Mutational series of a nanobody against a Helicobacter DUF177 domain-containing protein

The starting design was a 120-residue nanobody that sat against the N-terminal region of its target, a DUF177 domain-containing protein from Helicobacter, chiefly through CDR3. All structures and changes in binding described here were computed, not measured.

Target sequence: MASKIPFLRAFQVCKNGEKIPFCLQQDSVKFEGFLSYDRSYRDFIKLDARLQGEIELICDLSGEEYLEVLDNEVSFYLSNGKVSLDNEHFEEVVECENGSVDLEEILRGELEMIRCDYHIKTN

Starting nanobody: EVQLLESGGGEVQPGGSLRLSCAASGFTFSSSSMSWYRQAPGKQREWVSEIYSNGKTIYAESVKGRFTISRDNAKNTLYLQMSSLRAEDTAVYYCAKPQDNSPFEDDAHWGQGTLVTVKP

Computed backbone of the complex, before any changes:
Amino acid sequence: MASKIPFLRAFQVCKNGEKIPFCLQQDSVKFEGFLSYDRSYRDFIKLDARLQGEIELICDLSGEEYLEVLDNEVSFYLSNGKVSLDNEHFEEVVECENGSVDLEEILRGELEMIRCDYHIKTN
Amino acid sequence: EVQLLESGGGEVQPGGSLRLSCAASGFTFSSSSMSWYRQAPGKQREWVSEIYSNGKTIYAESVKGRFTISRDNAKNTLYLQMSSLRAEDTAVYYCAKPQDNSPFEDDAHWGQGTLVTVKP
Repeated sequence: MASKIPFLRAFQVCKNGEKIPFCLQQDSVKFEGFLSYDRSYRDFIKLDARLQGEIELICDLSGEEYLEVLDNEVSFYLSNGKVSLDNEHFEEVVECENGSVDLEEILRGELEMIRCDYHIKTN
Repeated sequence: EVQLLESGGGEVQPGGSLRLSCAASGFTFSSSSMSWYRQAPGKQREWVSEIYSNGKTIYAESVKGRFTISRDNAKNTLYLQMSSLRAEDTAVYYCAKPQDNSPFEDDAHWGQGTLVTVKP
């Protein structure tokens, strides 16, 4: 499925006022949204998306595997490689490696962060 | 049917130069943007440079100032002039044509690649 875009190509499209829609699915989770340009953050691409579906978690009390429903909105910025973040209010930047926006890798990272949080099965 | 065939790869010493060519057919070359990618052994494919139909060029930071992308519309040929080559430039280099209505790499047409080896 279409999941990678050269960063500078995406940046040119978004800076011209267009949004790049995307829709991916991995591990029973749909990742759907768009890339855009926020003129408040000149060197970045903005990502806005929704995570919907189910994720396998492990209860931190019992060790039991279970399915948890996801329906989360996510928003963060993408940079072209490493960036110096001297602005103390800039909390969510994902660095894109190899000059590409890799949406599958971004999704994998989001799911991994969720799995690494503390979880207790509610029932 | 879109066909892309890279050539010009080979062995070179550090600091050396090579020129890669990509022969294109099956589409209106002069109306299309064209790009170069590379894939080092064991690594993901990475974007290197792009040239638009109007001649505008963009480069990955890692190659800026050392590589020059160009095109010859009369010959339907894309070029990559590489200079000041380093060991980390060792890779298979691919020519690519983006799909007209998609910015995604997975929708592009790809050549078979040409190997560039920079000996340490």

Numbering is sequential along each chain, not by an antibody scheme. In CDR3, Pro103 and Phe104 lay against target Ile5 and Ile20, Glu105 paired its backbone with that of target Lys4, Asp106 hydrogen-bonded to the backbone of target Ser3, and Pro98 rested on target Arg9. The same arginine formed a salt bridge with CDR2 Glu50, while binder Trp47 and Ile58 covered target Leu8. Each variant was built from and compared with the incumbent, the best design up to that point.

The pair S35P and Y59F was predicted to be highly unfavorable for binding. CDR1 Ser35 had only grazed target Arg9, and CDR2 Tyr59 target Leu8, yet the variant could not be placed reliably on the target. Such light contacts did not explain the loss; proline, which lacks a backbone NH, may have disturbed the nanobody's own fold.

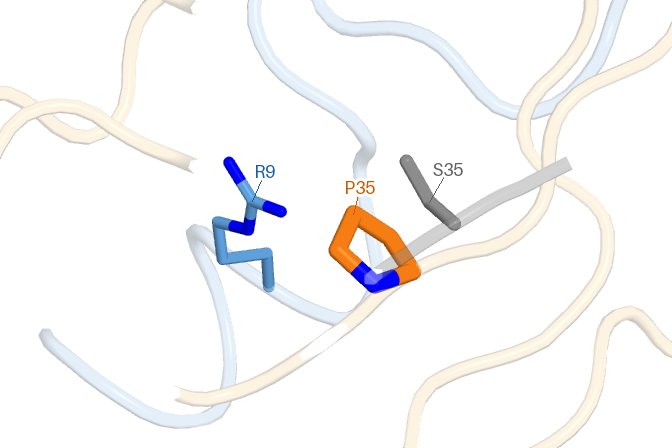
S35P near target Arg9, with the old side chain in gray, the new one in orange and the target in blue. Only one of the repeated predictions is pictured each time, with dashes for its possible hydrogen bonds; the text goes by what most predictions agree on, which may be fewer bonds.

With E105P and D107H in CDR3, the nanobody was predicted to bind far more loosely, and no dependable pose emerged. Binder Glu105 had contacted target Lys4 and Pro6 and hydrogen-bonded to target Ser100, whereas binder Asp107 merely brushed target Ala2. Proline could plausibly have broken the backbone pairing with Lys4, although the mutations were not separated.

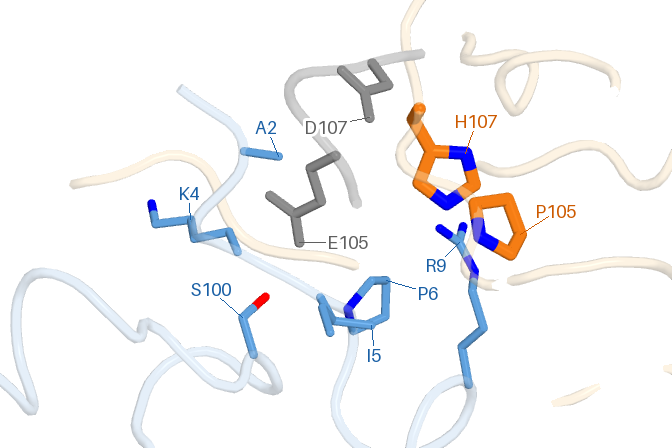
E105P and D107H overlaid on the earlier pose, near target Ala2, Lys4, Pro6 and Ser100.

The model indicated that P103L with F104H greatly weakened the interface. Both original CDR3 residues had covered target Ile5 and Ile20, and the phenylalanine also reached target Ala2, Ser3 and Leu103. The variant had no credible placement, perhaps because the smaller, more polar histidine suited this largely hydrophobic patch poorly.

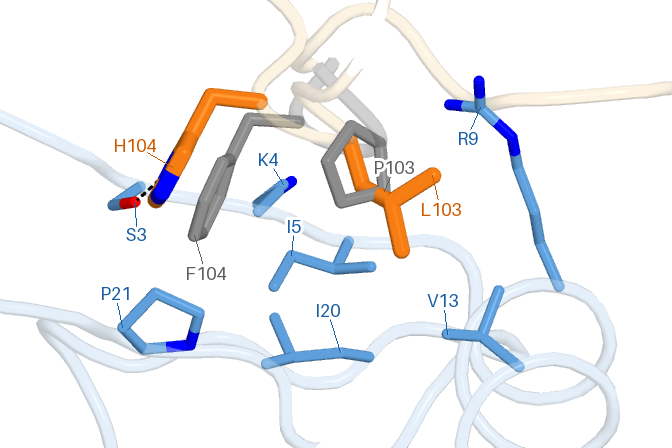
P103L and F104H beside target Ile5, Arg9, Val13 and Ile20.

When P103L was modeled alone, the complex was stabilized, and this variant became the incumbent. The leucine retained proline's contacts with target Ile5 and Ile20 and the backbone hydrogen bond to target Arg9, while adding packing against target Arg9 and Val13. Its longer side chain probably filled the patch better. Binder Gln44 and Trp47 gained hydrogen bonds to target Asn98, and binder Phe104 exchanged contact with target Ile20 for Lys4. The comparison also implicated F104H in the preceding loss.

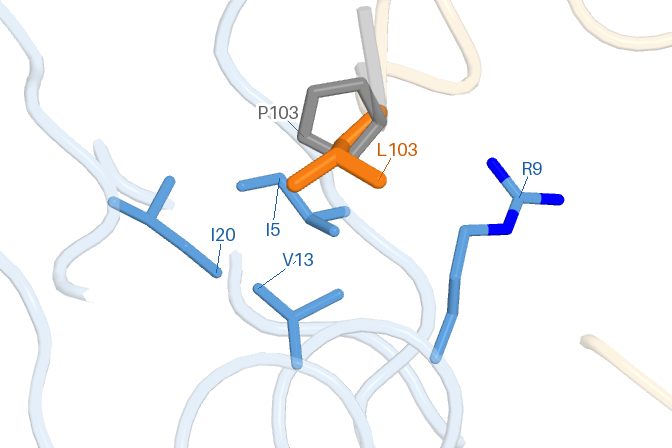
P103L among target Ile5, Arg9, Val13 and Ile20.

With L103E and D106W, the nanobody ranked far below the incumbent in predicted binding and lacked a reliable pose. Binder Asp106 had been hydrogen-bonding to the backbone of target Ser3 and Lys4, a polar site that might not accommodate a bulky indole. Glutamate at binder position 103 also put a charge where leucine had met hydrophobic residues. Either change could have been responsible.

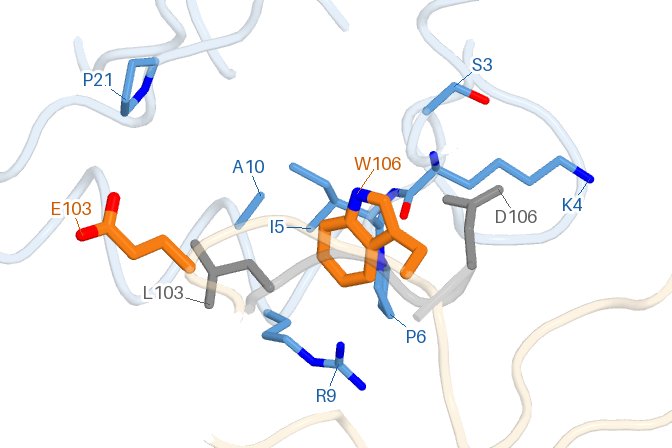
L103E and D106W overlaid on the earlier pose, near target Ser3, Lys4, Ile5 and Arg9.

F104W together with D106E was expected to strengthen binding, and both mutations were carried forward. Binder Trp104 kept the phenylalanine's contacts and extended to target Phe22, consistent with a larger ring covering more hydrophobic surface. Binder Glu106 preserved the hydrogen bonds to the backbone of target Ser3 and Lys4 and added another to Ser3, though it no longer packed against Lys4. Binder Gln44 lost its bond to target Asn98. Neither mutation could be credited alone.

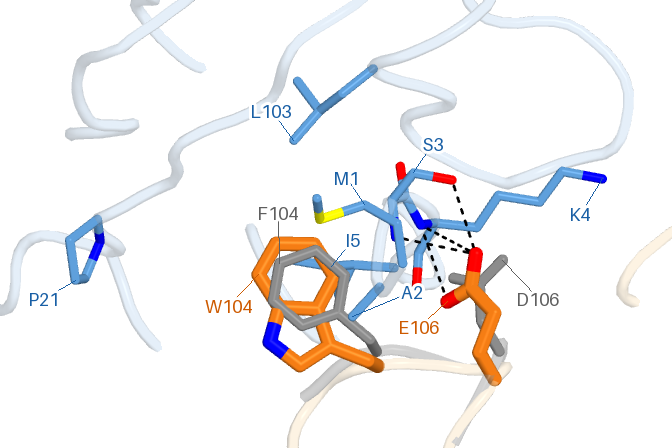
F104W and D106E beside target Ala2, Ser3, Lys4, Ile5 and Leu103.

The combination of E50A and P98L was computed to be strongly unfavorable, leaving the binding mode unresolved. Alanine removed the CDR2 carboxylate that had paired with target Arg9, and leucine enlarged a CDR3 residue that by then only skimmed the same arginine. Loss of the salt bridge was a plausible cause, but a change in loop shape could also have contributed.

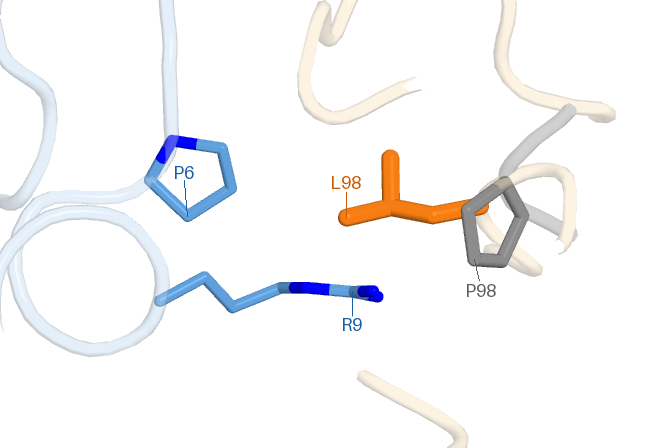
P98L near target Pro6 and Arg9.

For E106W alone, the prediction was much looser binding, with no trustworthy pose. Binder Glu106 had lain against target Ala2 and Ser3 and hydrogen-bonded to Ser3 and Lys4. An indole cannot accept hydrogen bonds as a carboxylate does, which, along with its bulk, probably made it a poor partner for this stretch of target backbone.

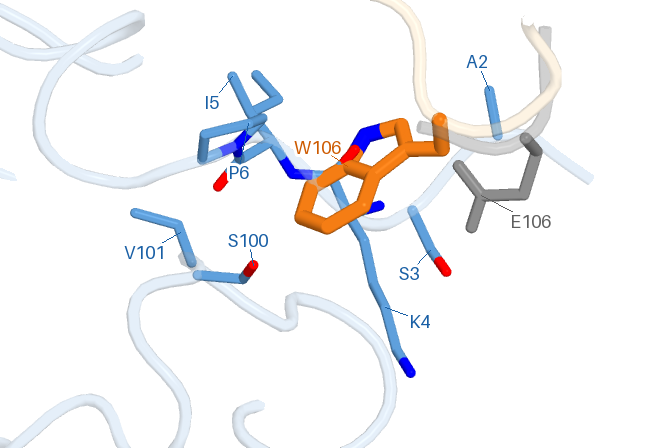
E106W overlaid on the earlier pose, near target Ala2, Ser3, Lys4 and Ser100.

According to the model, S32A with S33A left the interface intact, with binding about unchanged, and the incumbent was retained. Neither CDR1 position made persistent contact with the target as serine or as alanine, so these hydroxyl groups appeared dispensable.

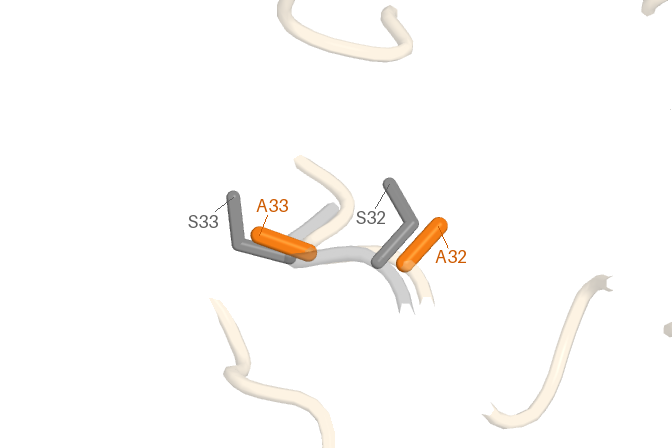
S32A and S33A, with no target residue near enough to be drawn.

Modeling L103Q with E106D gave a greatly destabilized complex. Binder Gln103 touched only target Ile5, having lost leucine's packing against target Arg9, Val13 and Ile20 and the backbone hydrogen bond to Arg9. Binder Asp106 still bonded to the backbone of target Ser3 and Lys4 but lacked the additional bond to Ser3. Because aspartate had served in earlier incumbents, the polar glutamine seemed the likelier cause.

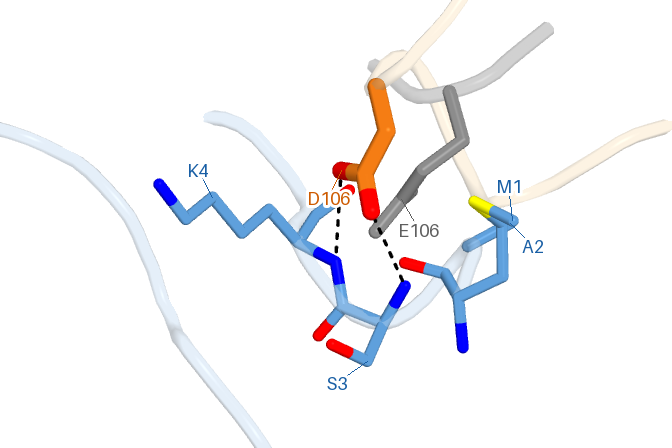
E106D beside target Met1, Ala2, Ser3 and Lys4.

With L103Y, the nanobody was predicted to rank below the incumbent as a binder. The tyrosine kept contact with target Ile5, Val13 and Ile20, as well as the backbone hydrogen bond to target Arg9, but no longer packed against that arginine. Binder Trp104 gained contact with target Ile20 without offsetting the loss. A flat, hydroxyl-bearing ring apparently fitted this site less well than a branched aliphatic chain.

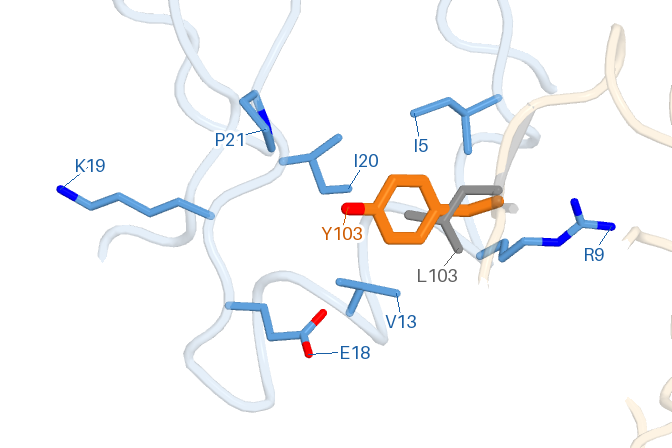
L103Y among target Ile5, Arg9, Val13 and Ile20.

The expectation for L103D with E106L was much weaker binding. Binder Asp103 formed a salt bridge with target Arg9 but gave up the hydrophobic contacts, while binder Leu106 lay against target Lys4, Ile5 and Pro6 without glutamate's hydrogen bonds. The nanobody shifted: its Tyr37 met target Pro6 and its Gln44 met target Asn98, while its Glu46 and Trp47 lost contacts with target Asn98 and Gly99. The new ion pair evidently did not compensate for exchanging the nonpolar and acidic positions.

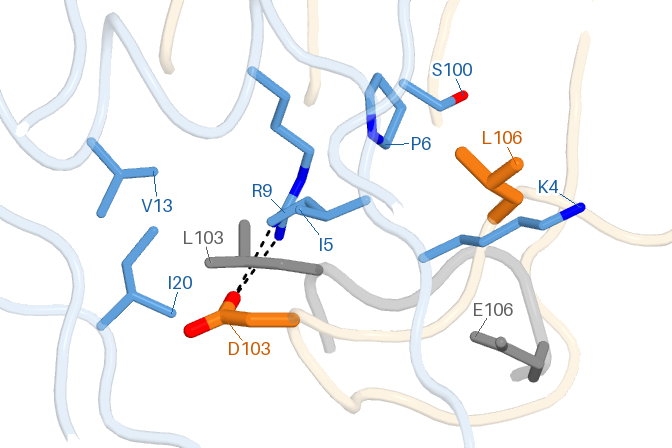
L103D and E106L near target Lys4, Ile5, Pro6 and Arg9.

E50Q combined with E105V was predicted to be very unfavorable, and the variant found no well-defined position on the target. Glutamine preserved the size of binder Glu50 but not the charge that paired with target Arg9. Valine's side chain could not reproduce the hydrogen bond from binder Glu105 to target Ser100. The share of each loss remained unknown.

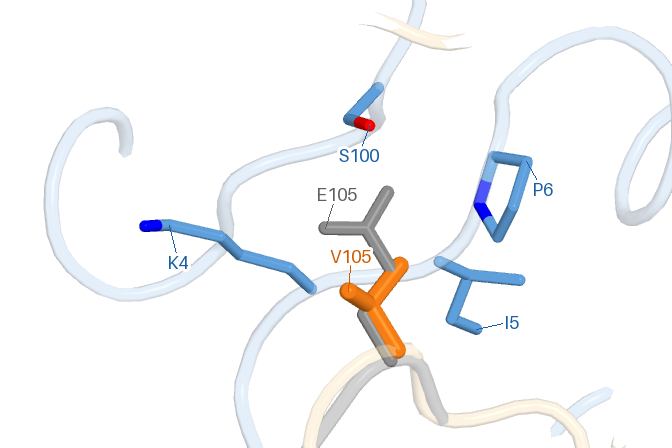
E105V beside target Lys4, Ile5, Pro6 and Ser100.

A nanobody carrying W104F and E105W was computed to bind far more loosely, with no convincing pose. Phenylalanine at binder position 104 had supported a complex earlier, albeit without reaching target Phe22. Suspicion therefore fell more on binder Trp105, which replaced the glutamate lying along target Lys4, Pro6 and Ser100 with a large, uncharged ring.

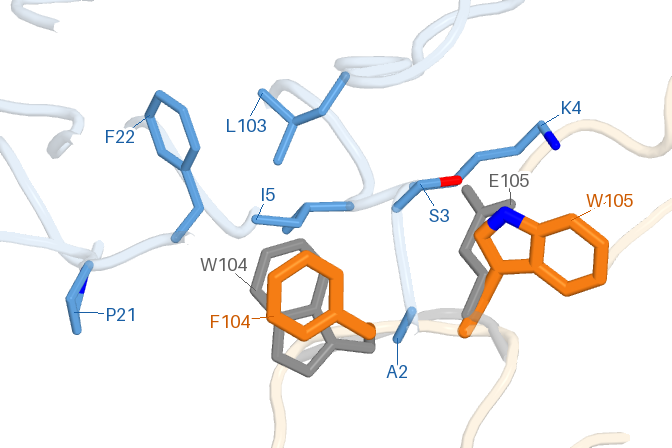
W104F and E105W near target Lys4, Ile5, Phe22 and Leu103.

In the model, E105R with E106D severely weakened the interface. Binder Arg105 kept the backbone pairing with target Lys4 but lost the bond to target Ser100 and brought positive charge close to target Arg9. Binder Asp106 touched only Lys4 and made no hydrogen bonds to the target. The pose shifted, moving binder Trp47 from target Asn98 and Gly99 into contact with Arg9. Charge repulsion and lost hydrogen bonds may both have contributed.

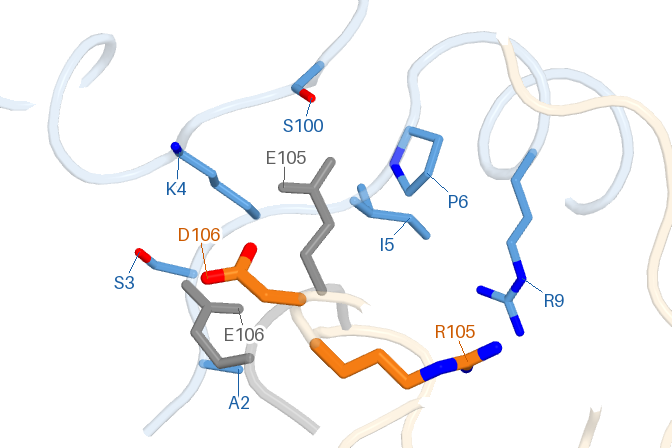
E105R and E106D near target Ser3, Lys4, Arg9 and Ser100.

When L103Q and W104V were modeled together, the complex was heavily destabilized and its geometry became uncertain. The original CDR3 pair had covered target Ile5, Val13, Ile20, Phe22 and Leu103. A polar glutamine and a small valine presumably offered too little nonpolar surface to replace them.

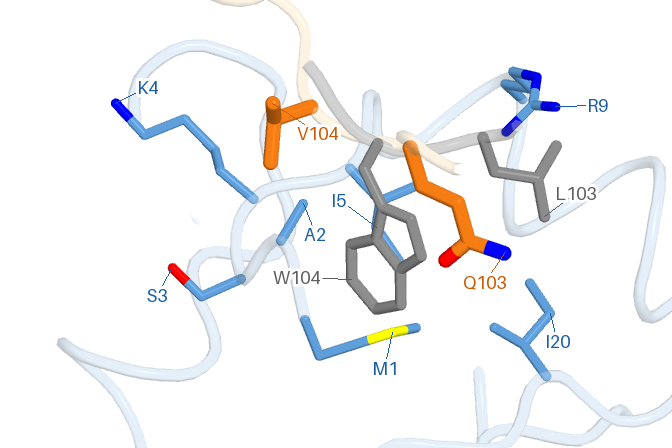
L103Q and W104V beside target Ser3, Ile5, Arg9 and Ile20.

With K56T and P98D, predicted binding ranked below that of the incumbent. CDR3 Asp98 formed a salt bridge with target Arg9, which proline had scarcely reached, while CDR2 Thr56 lost lysine's faint contact with target Gln12. These contacts did not readily explain the decline. Arg9 already had a partner in binder Glu50, and removing proline may have loosened the loop.

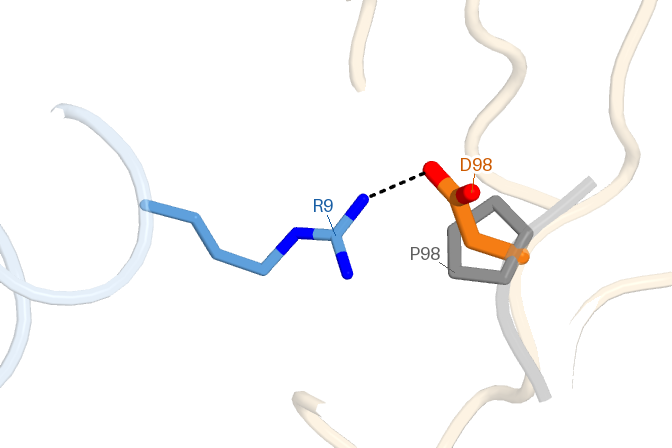
P98D next to target Arg9.

N54D with A108Q was expected to strengthen binding, and the variant became the incumbent. CDR2 position 54 had no lasting target contact before or after, and CDR3 Gln108 came only into light contact with target Arg9. The larger changes lay elsewhere: binder Tyr37, Gln44 and Lys56 gained hydrogen bonds to target Arg9, Lys4 and Gln12, respectively, while binder Glu46 and Trp47 lost their contacts with target Asn98 and Gly99. The benefit was probably indirect and could not be assigned to either mutation.

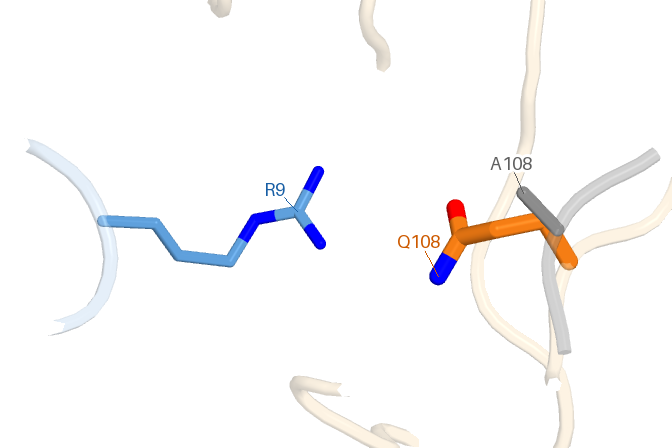
A108Q next to target Arg9.

The best design overall carried N54D, P103L, F104W, D106E and A108Q. It ranked far above the starting nanobody in predicted binding, and its interface was modeled with confidence.

Final nanobody: EVQLLESGGGEVQPGGSLRLSCAASGFTFSSSSMSWYRQAPGKQREWVSEIYSDGKTIYAESVKGRFTISRDNAKNTLYLQMSSLRAEDTAVYYCAKPQDNSLWEEDQHWGQGTLVTVKP

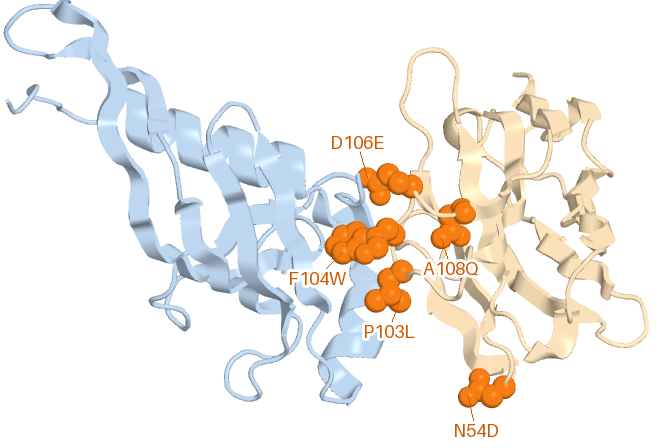
The final complex, with the target in pale blue, the binder in pale orange and side chains that differ from the start as orange spheres.

Overall, the predictions favored an interface carried by binder positions 103 to 106, with a hydrophobic pair followed by an acidic pair. Leucine at 103 outperformed proline and tyrosine against target Ile5, Arg9, Val13 and Ile20. Position 104 favored a large, nonpolar aromatic side chain, with tryptophan reaching target Phe22. Glutamate at 105 provided backbone pairing with target Lys4 and a hydrogen bond to target Ser100, and an acid at 106, glutamate in the best design, engaged target Ser3 and Lys4. Around this core, binder Glu50 paired with target Arg9, binder Trp47 and Ile58 covered target Leu8, and binder Tyr37, Gln44 and Lys56 supplied further hydrogen bonds.

The predictions argued most directly against histidine at binder position 104 and tryptophan at 106. Less certainly, because the mutations came in pairs, they disfavored glutamine or acids at 103, valine at 104, replacement of Glu50, Pro98 or Glu105, and proline at 35. Neither variant that added a salt bridge to target Arg9 improved predicted binding.